# Fitting a minibinder to a helical surface of mixed polarity

A helical surface that mixes greasy and charged side chains poses an awkward chemical problem. A binder gains by covering the nonpolar groups, but in doing so it may strip water from their polar neighbors, which then need new partners. The target here, a polymerase beta nucleotidyltransferase domain-containing protein from Pseudomonadota, offered such a surface to an 88-residue minibinder. All structures and effects described below came from structure prediction, and binding was never measured.

Target sequence: MDTALSVSRYHPSDADIVALLSREVCGLSAVYRYGSAGGPYERADSDIDLAILADHALSHEQRLDLMTRLAKATCRDIDLNDLRTLPLTLRVQIVMEGVRLYARDRTAAELYDTHTLSDYVRLNEERAGILADVRARGSIYG

Starting binder: MSREERIKERMKRVLKAMLRLLQSQENPDPPAIKAAELLIRIADPIEAPEPIEKMGTIFELLESQNPDNPKVKEIRELFEEVVEEAAQ

This is the structural model for those sequences.
């Protein structure tokens, strides 16, 4: 059996997280893990930050129940968020630096990531004055 | 080769050319590079055209950073041609 030697970003808890969420969240489309758990300063007792996509938004009660159940299964504090409710900059951070643990349809999840990244590129273009650089360079050369 | 297969193949070639230009920029934009990489894997200008069309913002970025580079304009024009052909 050829075992991949370095799926180094996976946690022992990832399988338990995906199994519980897949079982309990109707219409689960994707699960991401991010924050310190996905970064270089991860510790064994670090909080686990999760973001999900599902067909319907989780109620506040459902979210809290899932957080409690996940915490019991992983022995870690859990933060569980609906990806759609997060600010664009955090969603971009999740796509760039986080780990997608699960996708019901990998192509659909990748398309969603593309939408997030495209929106960010557009926002930065409008705010950063890249258009001003283009106008300055264009006016110099005609 | 079918019409759909030709269009998908043309789009992948255009996106790969875009990726090379994005990676060679003096100040690369990691989200734009990541988006191009994702699109290359899933490029389907017929079955999933909206995300691909949205990438026009990335081409605008390339043009703004390279206003005198005719290759950037040529690749953008090819991209738009494939998008338009797929929509027929």
């Amino acid at each position: 059996m050829d075992t991949a030697l370095s799926v180094s970003r996976y946690h022992p808890s990832d399988a338990d997280i995906v199994a519980l969420l897949s079982r309990e969240v109707c219409g689960l489309s994707a699960v991401y893990r991010y924050g310190s758990a996905g970064g270089p300063y991860e510790r064994a007792d670090s909080d686990i930050d999760l973001a999900i996509l599902a067909d319907h938004a989780l109620s506040h009660e459902q979210r809290l129940d899932l957080m409690t159940r996940l915490a019991k299964a992983t022995c870690r504090d859990i933060d569980l968020n609906d990806l759609r409710t997060l600010p664009l900059t955090l969603r971009v951070q999740i796509v760039m630096e986080g780990v997608r643990l699960y996708a019901r349809d990998r192509t659909a999840a990748e398309l969603y990531d593309t939408h997030t990244l495209s929106d960010y590129v557009r926002l930065n273009e409008e705010r950063a004055g890249i258009l001003a650089d283009v106008r300055a360079r264009g006016s110099i050369y005609g | 080769m079918s019409r759909e297969e030709r269009i998908k193949e043309r789009m992948k070639r255009v996106l790969k050319a875009m990726l090379r230009l994005l990676q060679s920029q003096e100040n690369p934009d990691p989200p734009a590079i990541k988006a191009a990489e994702l699109l290359i894997r899933i490029a389907d200008p017929i079955e999933a055209p909206e995300p691909i069309e949205k990438m026009g913002t990335i081409f605008e970025l390339l043009e703004s950073q390279n206003p005198d580079n005719p290759k950037v304009k040529e690749i953008r024009e090819l991209f738009e041609e494939v998008v338009e052909e797929a929509a027929q």

On the target, nonpolar M96, L111, L117 and V121 lay among charged residues such as E110, D113, R122 and E125. The binder met them with its second and third helices. Each candidate was made from the best design so far, called the parent, and compared with it. All edits were in the binder, and residues numbered above 88 belong to the target.

## 1. Candidate S64A

Binder S64, in helix 3, had no persistent contact with the target. Replacing it with alanine was disfavored by the calculation, so the starting design remained the parent.

A64 made no lasting contact either, although binder K34 now touched target V95. The contacts did not explain the loss.

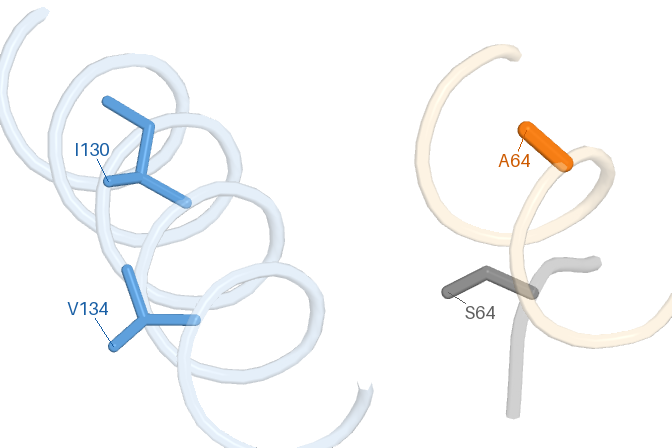
The S64A edit with target I130 and V134; in the close-ups, the old side chain is gray, the new one orange and target residues blue. Dashes in these pictures mark polar contacts in a single prediction; the text goes by what most predictions agree on, which may be fewer bonds.

## 2. Candidate L39Y

In helix 2, binder L39 rested against target T114. With tyrosine in its place, predicted affinity fell sharply, and the edit was dropped.

The model could no longer place the binder with confidence, so no new contacts could be assigned. A long, rigid ring tipped with a hydroxyl may have been too much for a space that suited leucine.

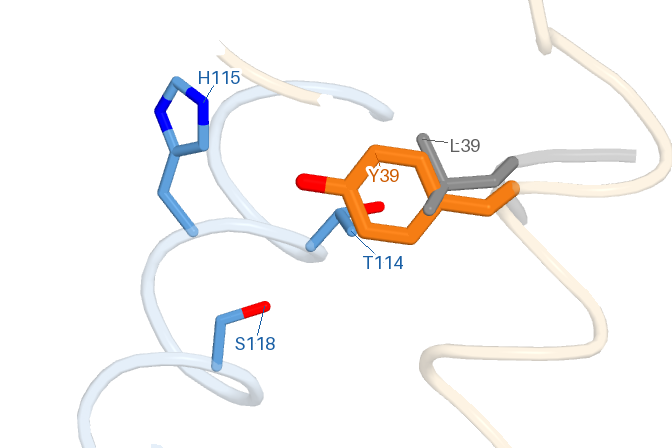
The L39Y edit with target T114, H115 and S118.

## 3. Candidate L61H

Binder L61, in helix 3, made a hydrophobic contact with target V121. The histidine variant was predicted to bind more tightly and became the parent.

H61 kept the V121 contact while also lying against target E125 and hydrogen bonding to it. Histidine probably suited this boundary because its ring can cover a nonpolar group while donating a hydrogen bond to a carboxylate. Binder E60 also ceased to sit near the like-charged E125, and binder K34, R41 and P45 gained packing contacts, though P51 lost its contact with L111.

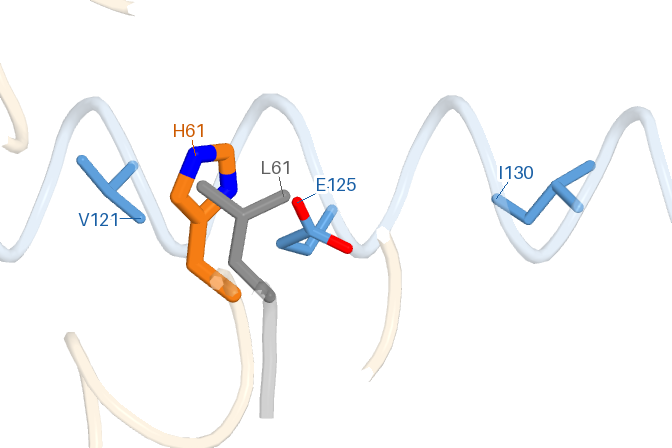
The L61H edit with target V121, E125 and I130.

## 4. Candidate L38H and S64H

In the new parent, binder L38 in helix 2 leaned on target D113, and binder S64 hydrogen bonded to E125. Changing both to histidine was computed to be strongly unfavorable, and neither edit was kept.

H38 still touched D113, while H64 preserved the bond to E125 and added packing against it, so the contacts gave little explanation. Burying a polar ring in place of L38 could have been costly, but the pair did not reveal which edit was responsible.

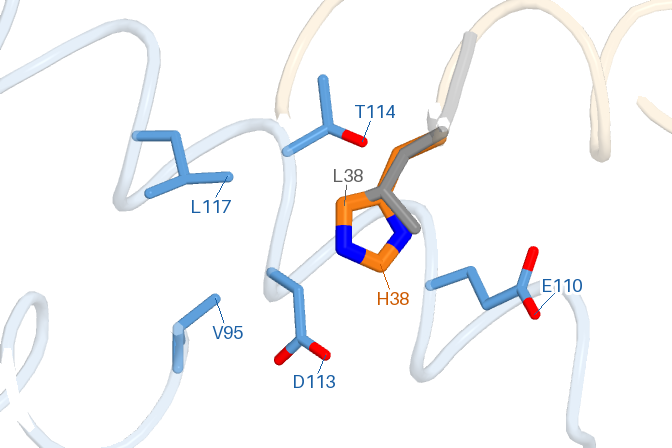
The L38H edit with target V95, E110, D113, T114 and L117.

## 5. Candidate R41K

Binder R41, in helix 2, lay against target E110 and formed a salt bridge with it. Lysine at this position was predicted to destabilize the complex, so arginine stayed.

K41 retained both the packing and the salt bridge. The difference may have lain in geometry, since arginine's flat guanidinium group can engage both oxygens of a carboxylate more readily than lysine's amine can.

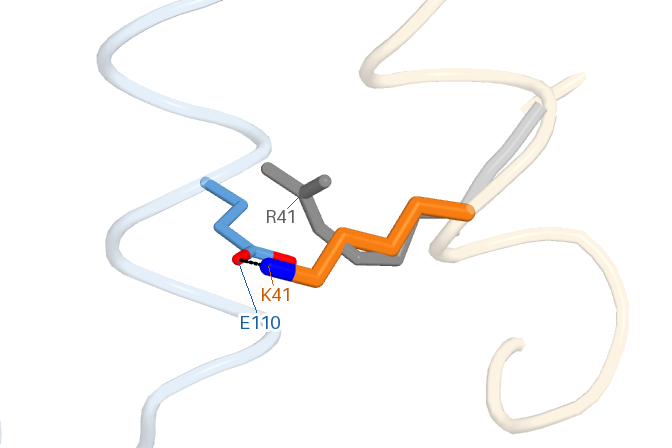
The R41K edit with target E110.

## 6. Candidate A35Q

The methyl group of binder A35, in helix 2, touched target L117. Predicted affinity fell when it became glutamine, and the parent was retained.

Q35 reached T114 and S118 as well as L117. Binder L38 gained contact with T114, while K34 lost V95. The new amide formed no hydrogen bond with the target, however, so the wider contact probably came at the price of removing a polar group from water without compensation.

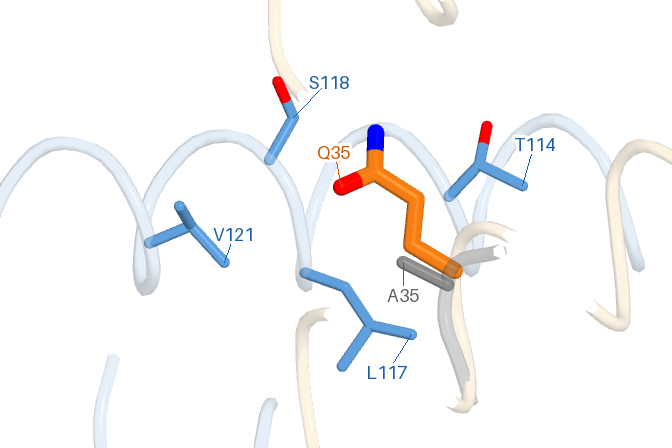
The A35Q edit with target T114, L117, S118 and V121.

## 7. Candidate T57E

Binder T57, in helix 3, sat against target S118 and R122. The calculation disfavored glutamate here, and the edit was discarded.

E57 hydrogen bonded to S118, touched R122 and formed a salt bridge with it, while binder I46 lost contact with L111. The new polar bonds may not have repaid the cost of partly burying a charge. Opposite charges side by side did not guarantee a predicted gain.

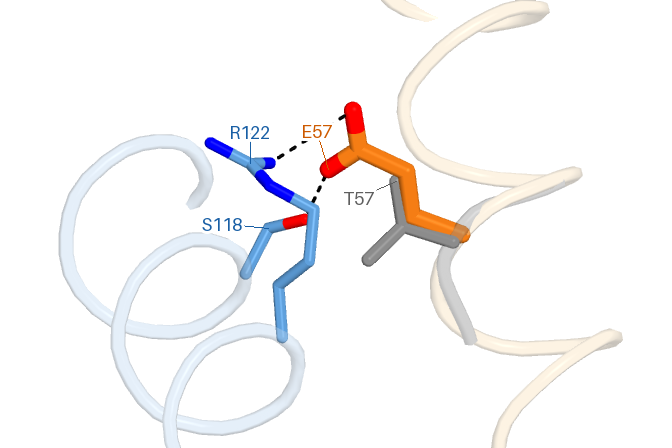
The T57E edit with target S118 and R122.

## 8. Candidate P45Q and S64Y

Binder P45, in the loop after helix 2, touched target T107, and binder S64 bonded to E125. Introducing glutamine and tyrosine, respectively, left predicted affinity essentially unchanged, and the parent stood.

Q45 hydrogen bonded to T107, whereas Y64 gave up the E125 bond and only grazed A128. Binder R41 also lost its packing against E110. Gains and losses may have canceled, or both positions may have mattered little.

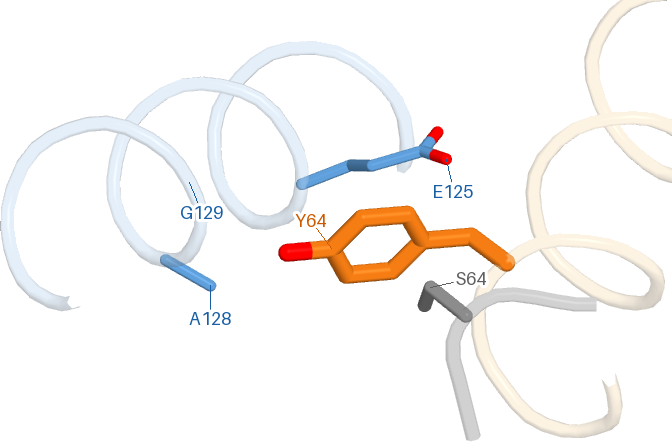
The S64Y edit with target E125, A128 and G129.

## 9. Candidate I46Q

In the same loop, binder I46 nestled against target T107 and L111. Glutamine was predicted to destabilize the complex severely and was not carried forward.

No reliable binding arrangement emerged for this variant. Isoleucine had probably supplied a compact hydrophobic cover for L111, and perhaps support for the loop, that a flexible polar side chain could not replace.

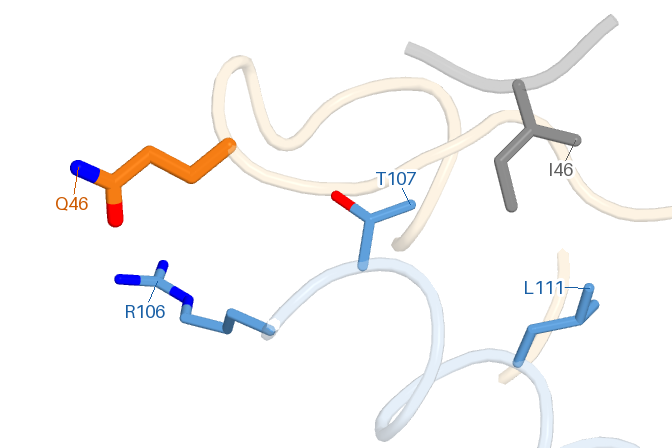
The I46Q variant overlaid on the parent's pose, with target R106, T107 and L111.

## 10. Candidate P45R and S64F

Binder P45, resting on target T107, became arginine, and binder S64, bonded to E125, became phenylalanine. The calculation neither favored nor disfavored the pair, so the parent was unchanged.

R45 gained a hydrogen bond to T107 and a salt bridge with E110. F64 lay against A128 in place of the serine's E125 bond. Together with candidate 8, this suggested that position 64 could accommodate a ring, which pointed toward L38H as the likelier problem in candidate 4 without proving it.

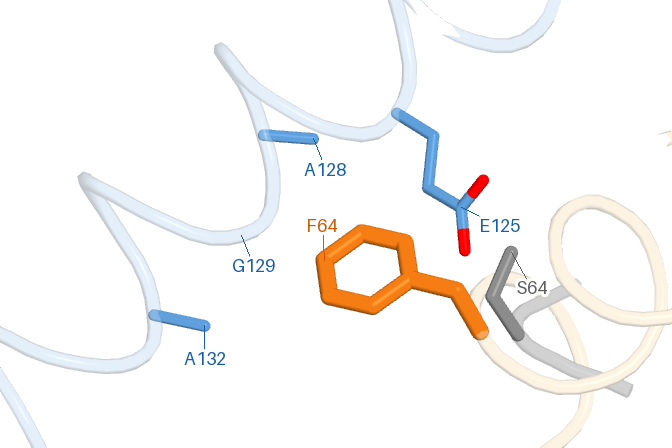
The S64F edit with target E125, A128, G129 and A132.

## 11. Candidate A35I

Binder A35, the small helix 2 residue touching target L117, was changed to isoleucine. Predicted affinity rose, and this candidate became the parent.

I35 covered both L117 and S118. Binder L38 shifted its contact from D113 to T114, K54 gained packing against S118, and K34 lost V95. The comparison with glutamine was instructive: both side chains were larger than alanine, but isoleucine probably filled the space without burying an unpartnered polar group.

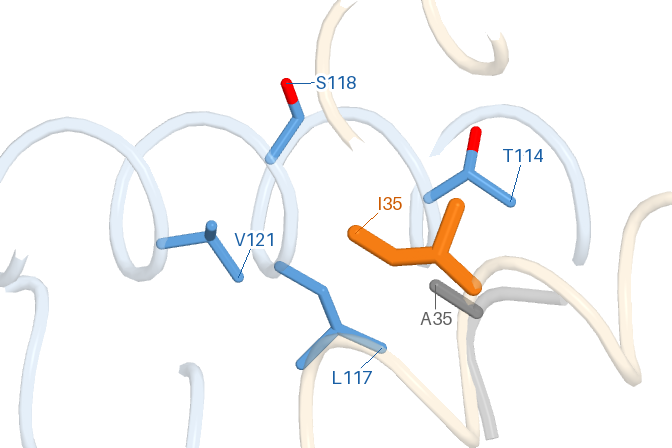
The A35I edit with target T114, L117, S118 and V121.

## 12. Candidate K54H and T57V

In helix 3 of this parent, binder K54 lay across target T114, H115 and S118. Binder T57 touched S118 and V121 and hydrogen bonded to S118 and R122. The double edit to histidine and valine was predicted to stabilize the complex, and both edits were carried forward.

H54 kept the lysine's packing partners and added hydrogen bonds to H115 and S118. V57 gave up the threonine's hydrogen bonds but stayed against S118 and V121. Elsewhere, binder L38 regained D113 and P51 regained L111, while L39 lost T114 and P45 lost T107.

The edits may have been complementary, with histidine satisfying the S118 hydroxyl and valine giving V121 a nonpolar neighbor. Neither was tried alone, so the credit belonged to the pair.

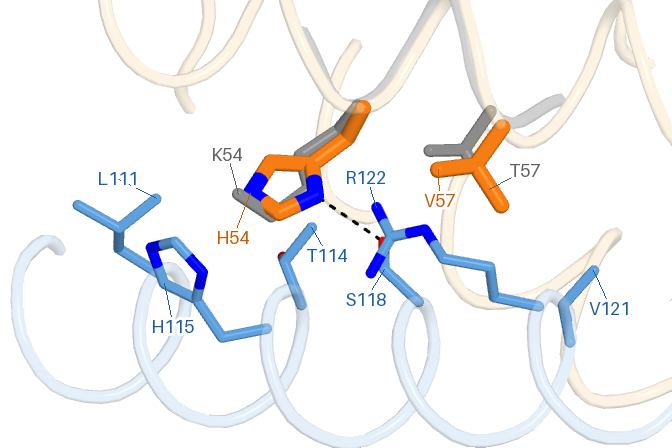
The K54H and T57V edits with target L111, T114, H115, S118, V121 and R122.

## 13. Candidate S2T and Q65A

Neither binder S2, near the amino terminus, nor Q65, in helix 3, had a consistent target contact. Substituting threonine and alanine was computed to be about neutral, and the edits were not kept.

Both new residues also stayed clear of the target, which probably accounted for the indifference. Several contacts shifted elsewhere, including losses at binder H54 and H61 and gains at I35 and L39, with no clear net effect.

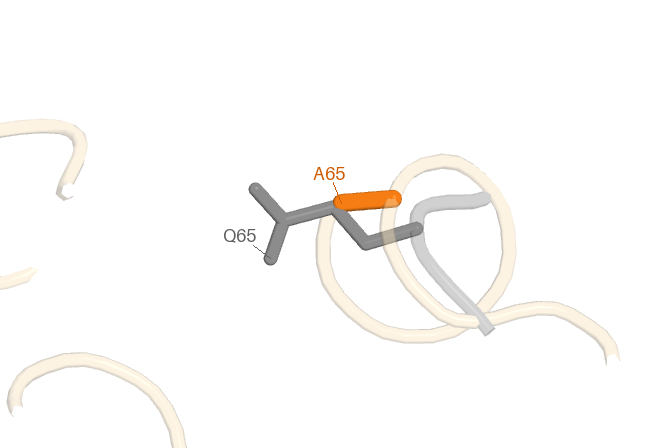
The Q65A edit, with no target residue near enough to be drawn.

## 14. Candidate P30A and K34F

In helix 2, binder P30 only brushed target M96, while binder K34 lay against M96 and L117. With alanine and phenylalanine at these positions, the design was predicted to bind much more weakly, and both edits were rejected.

A30 and F34 kept the same partners, and binder P31 and L39 gained contacts. In helix 3, however, H54 lost its bond to H115 and its packing on S118, and P51 lost L111. A bulky ring or the removal of a proline may have shifted the binder, but their effects could not be separated.

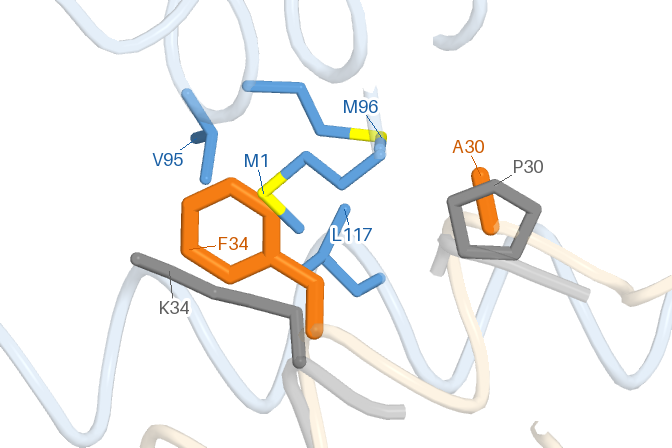
The K34F and P30A edits with target M1, V95, M96 and L117.

## 15. Candidate H54N

Binder H54 rested on target T114, H115 and S118 and hydrogen bonded to H115 and S118. Asparagine here was computed to be unfavorable, so histidine remained.

N54 bonded to T114 and S118 but packed only against T114, losing H115 altogether. Hydrogen bonding alone therefore seemed insufficient. Histidine probably combined it with a breadth of contact that the smaller amide lacked.

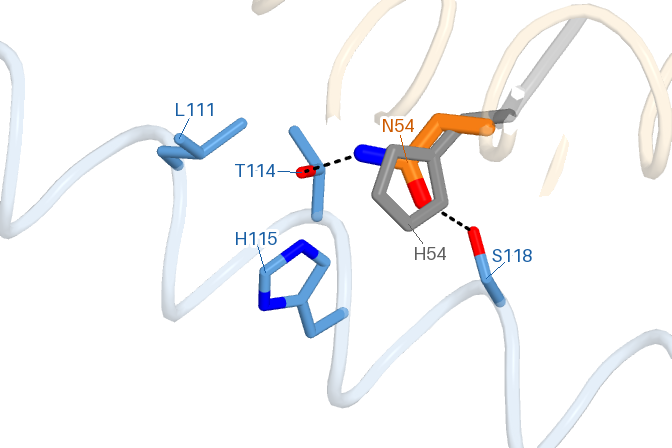
The H54N edit with target L111, T114, H115 and S118.

## 16. Candidate E53T

Binder E53, in helix 3, made only glancing contact with target H115. Threonine made no appreciable difference to predicted affinity, and the parent was kept.

T53 had no regular target contact, suggesting that the glutamate had contributed little to the interface.

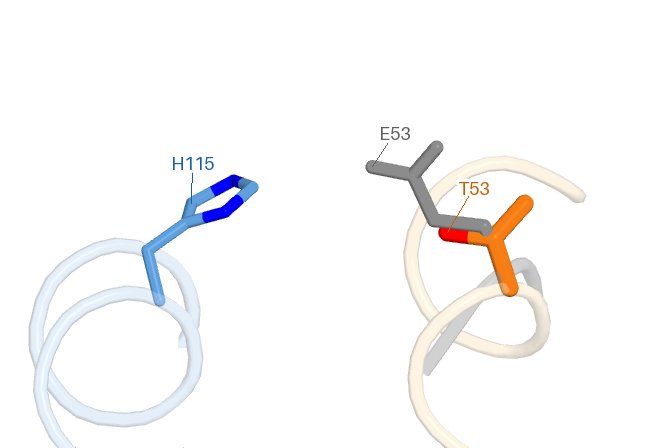
The E53T edit with target H115.

## The resulting design

The best design overall was candidate 12, which carried A35I, K54H, T57V and L61H. It was strongly favored over the start by the calculation, and its interface was predicted with confidence.

Final binder: MSREERIKERMKRVLKAMLRLLQSQENPDPPAIKIAELLIRIADPIEAPEPIEHMGVIFEHLESQNPDNPKVKEIRELFEEVVEEAAQ

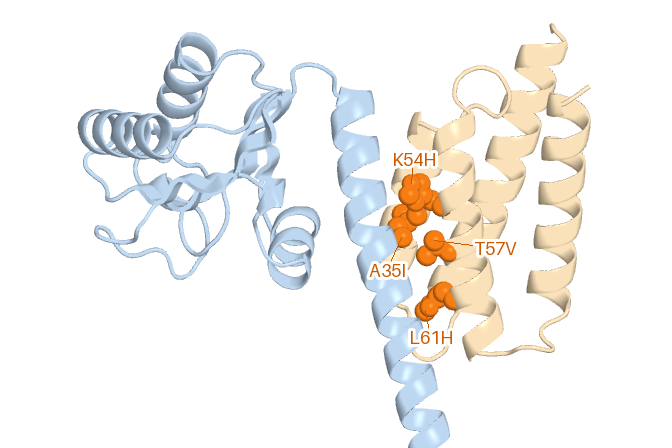
The whole final complex, with the target in pale blue, the binder in pale orange and side chains that differ from the start as orange spheres.

## What the predictions favored at this target

Along binder helix 2 and the following loop, the predictions favored aliphatic side chains: isoleucine at 35 against target L117 and S118, leucine at 39, and isoleucine at 46, which had covered T107 and L111 when tested. Arginine was preferred to lysine at 41, opposite E110. Binder P31, K34, L38, I42 and P51 supplied further packing, though none was tested alone.

Along helix 3, the predictions favored side chains that could both pack and hydrogen bond: histidine at 54 for target H115 and S118, and histidine at 61 for V121 and E125. Valine at 57, introduced together with H54, provided compact nonpolar contact between them. Serine at 64 bonded to E125, although paired edits that removed this bond were about neutral. Positions 2, 45, 53 and 65 appeared tolerant of the edits tried.

The choices to avoid, by these calculations, were polar amides at 35 and 46, tyrosine at 39, glutamate at 57, asparagine at 54, alanine at 64, and the pairs L38H with S64H and P30A with K34F. Added contacts were most often favored when nonpolar surface stayed covered and any polar group brought into the interface found a partner.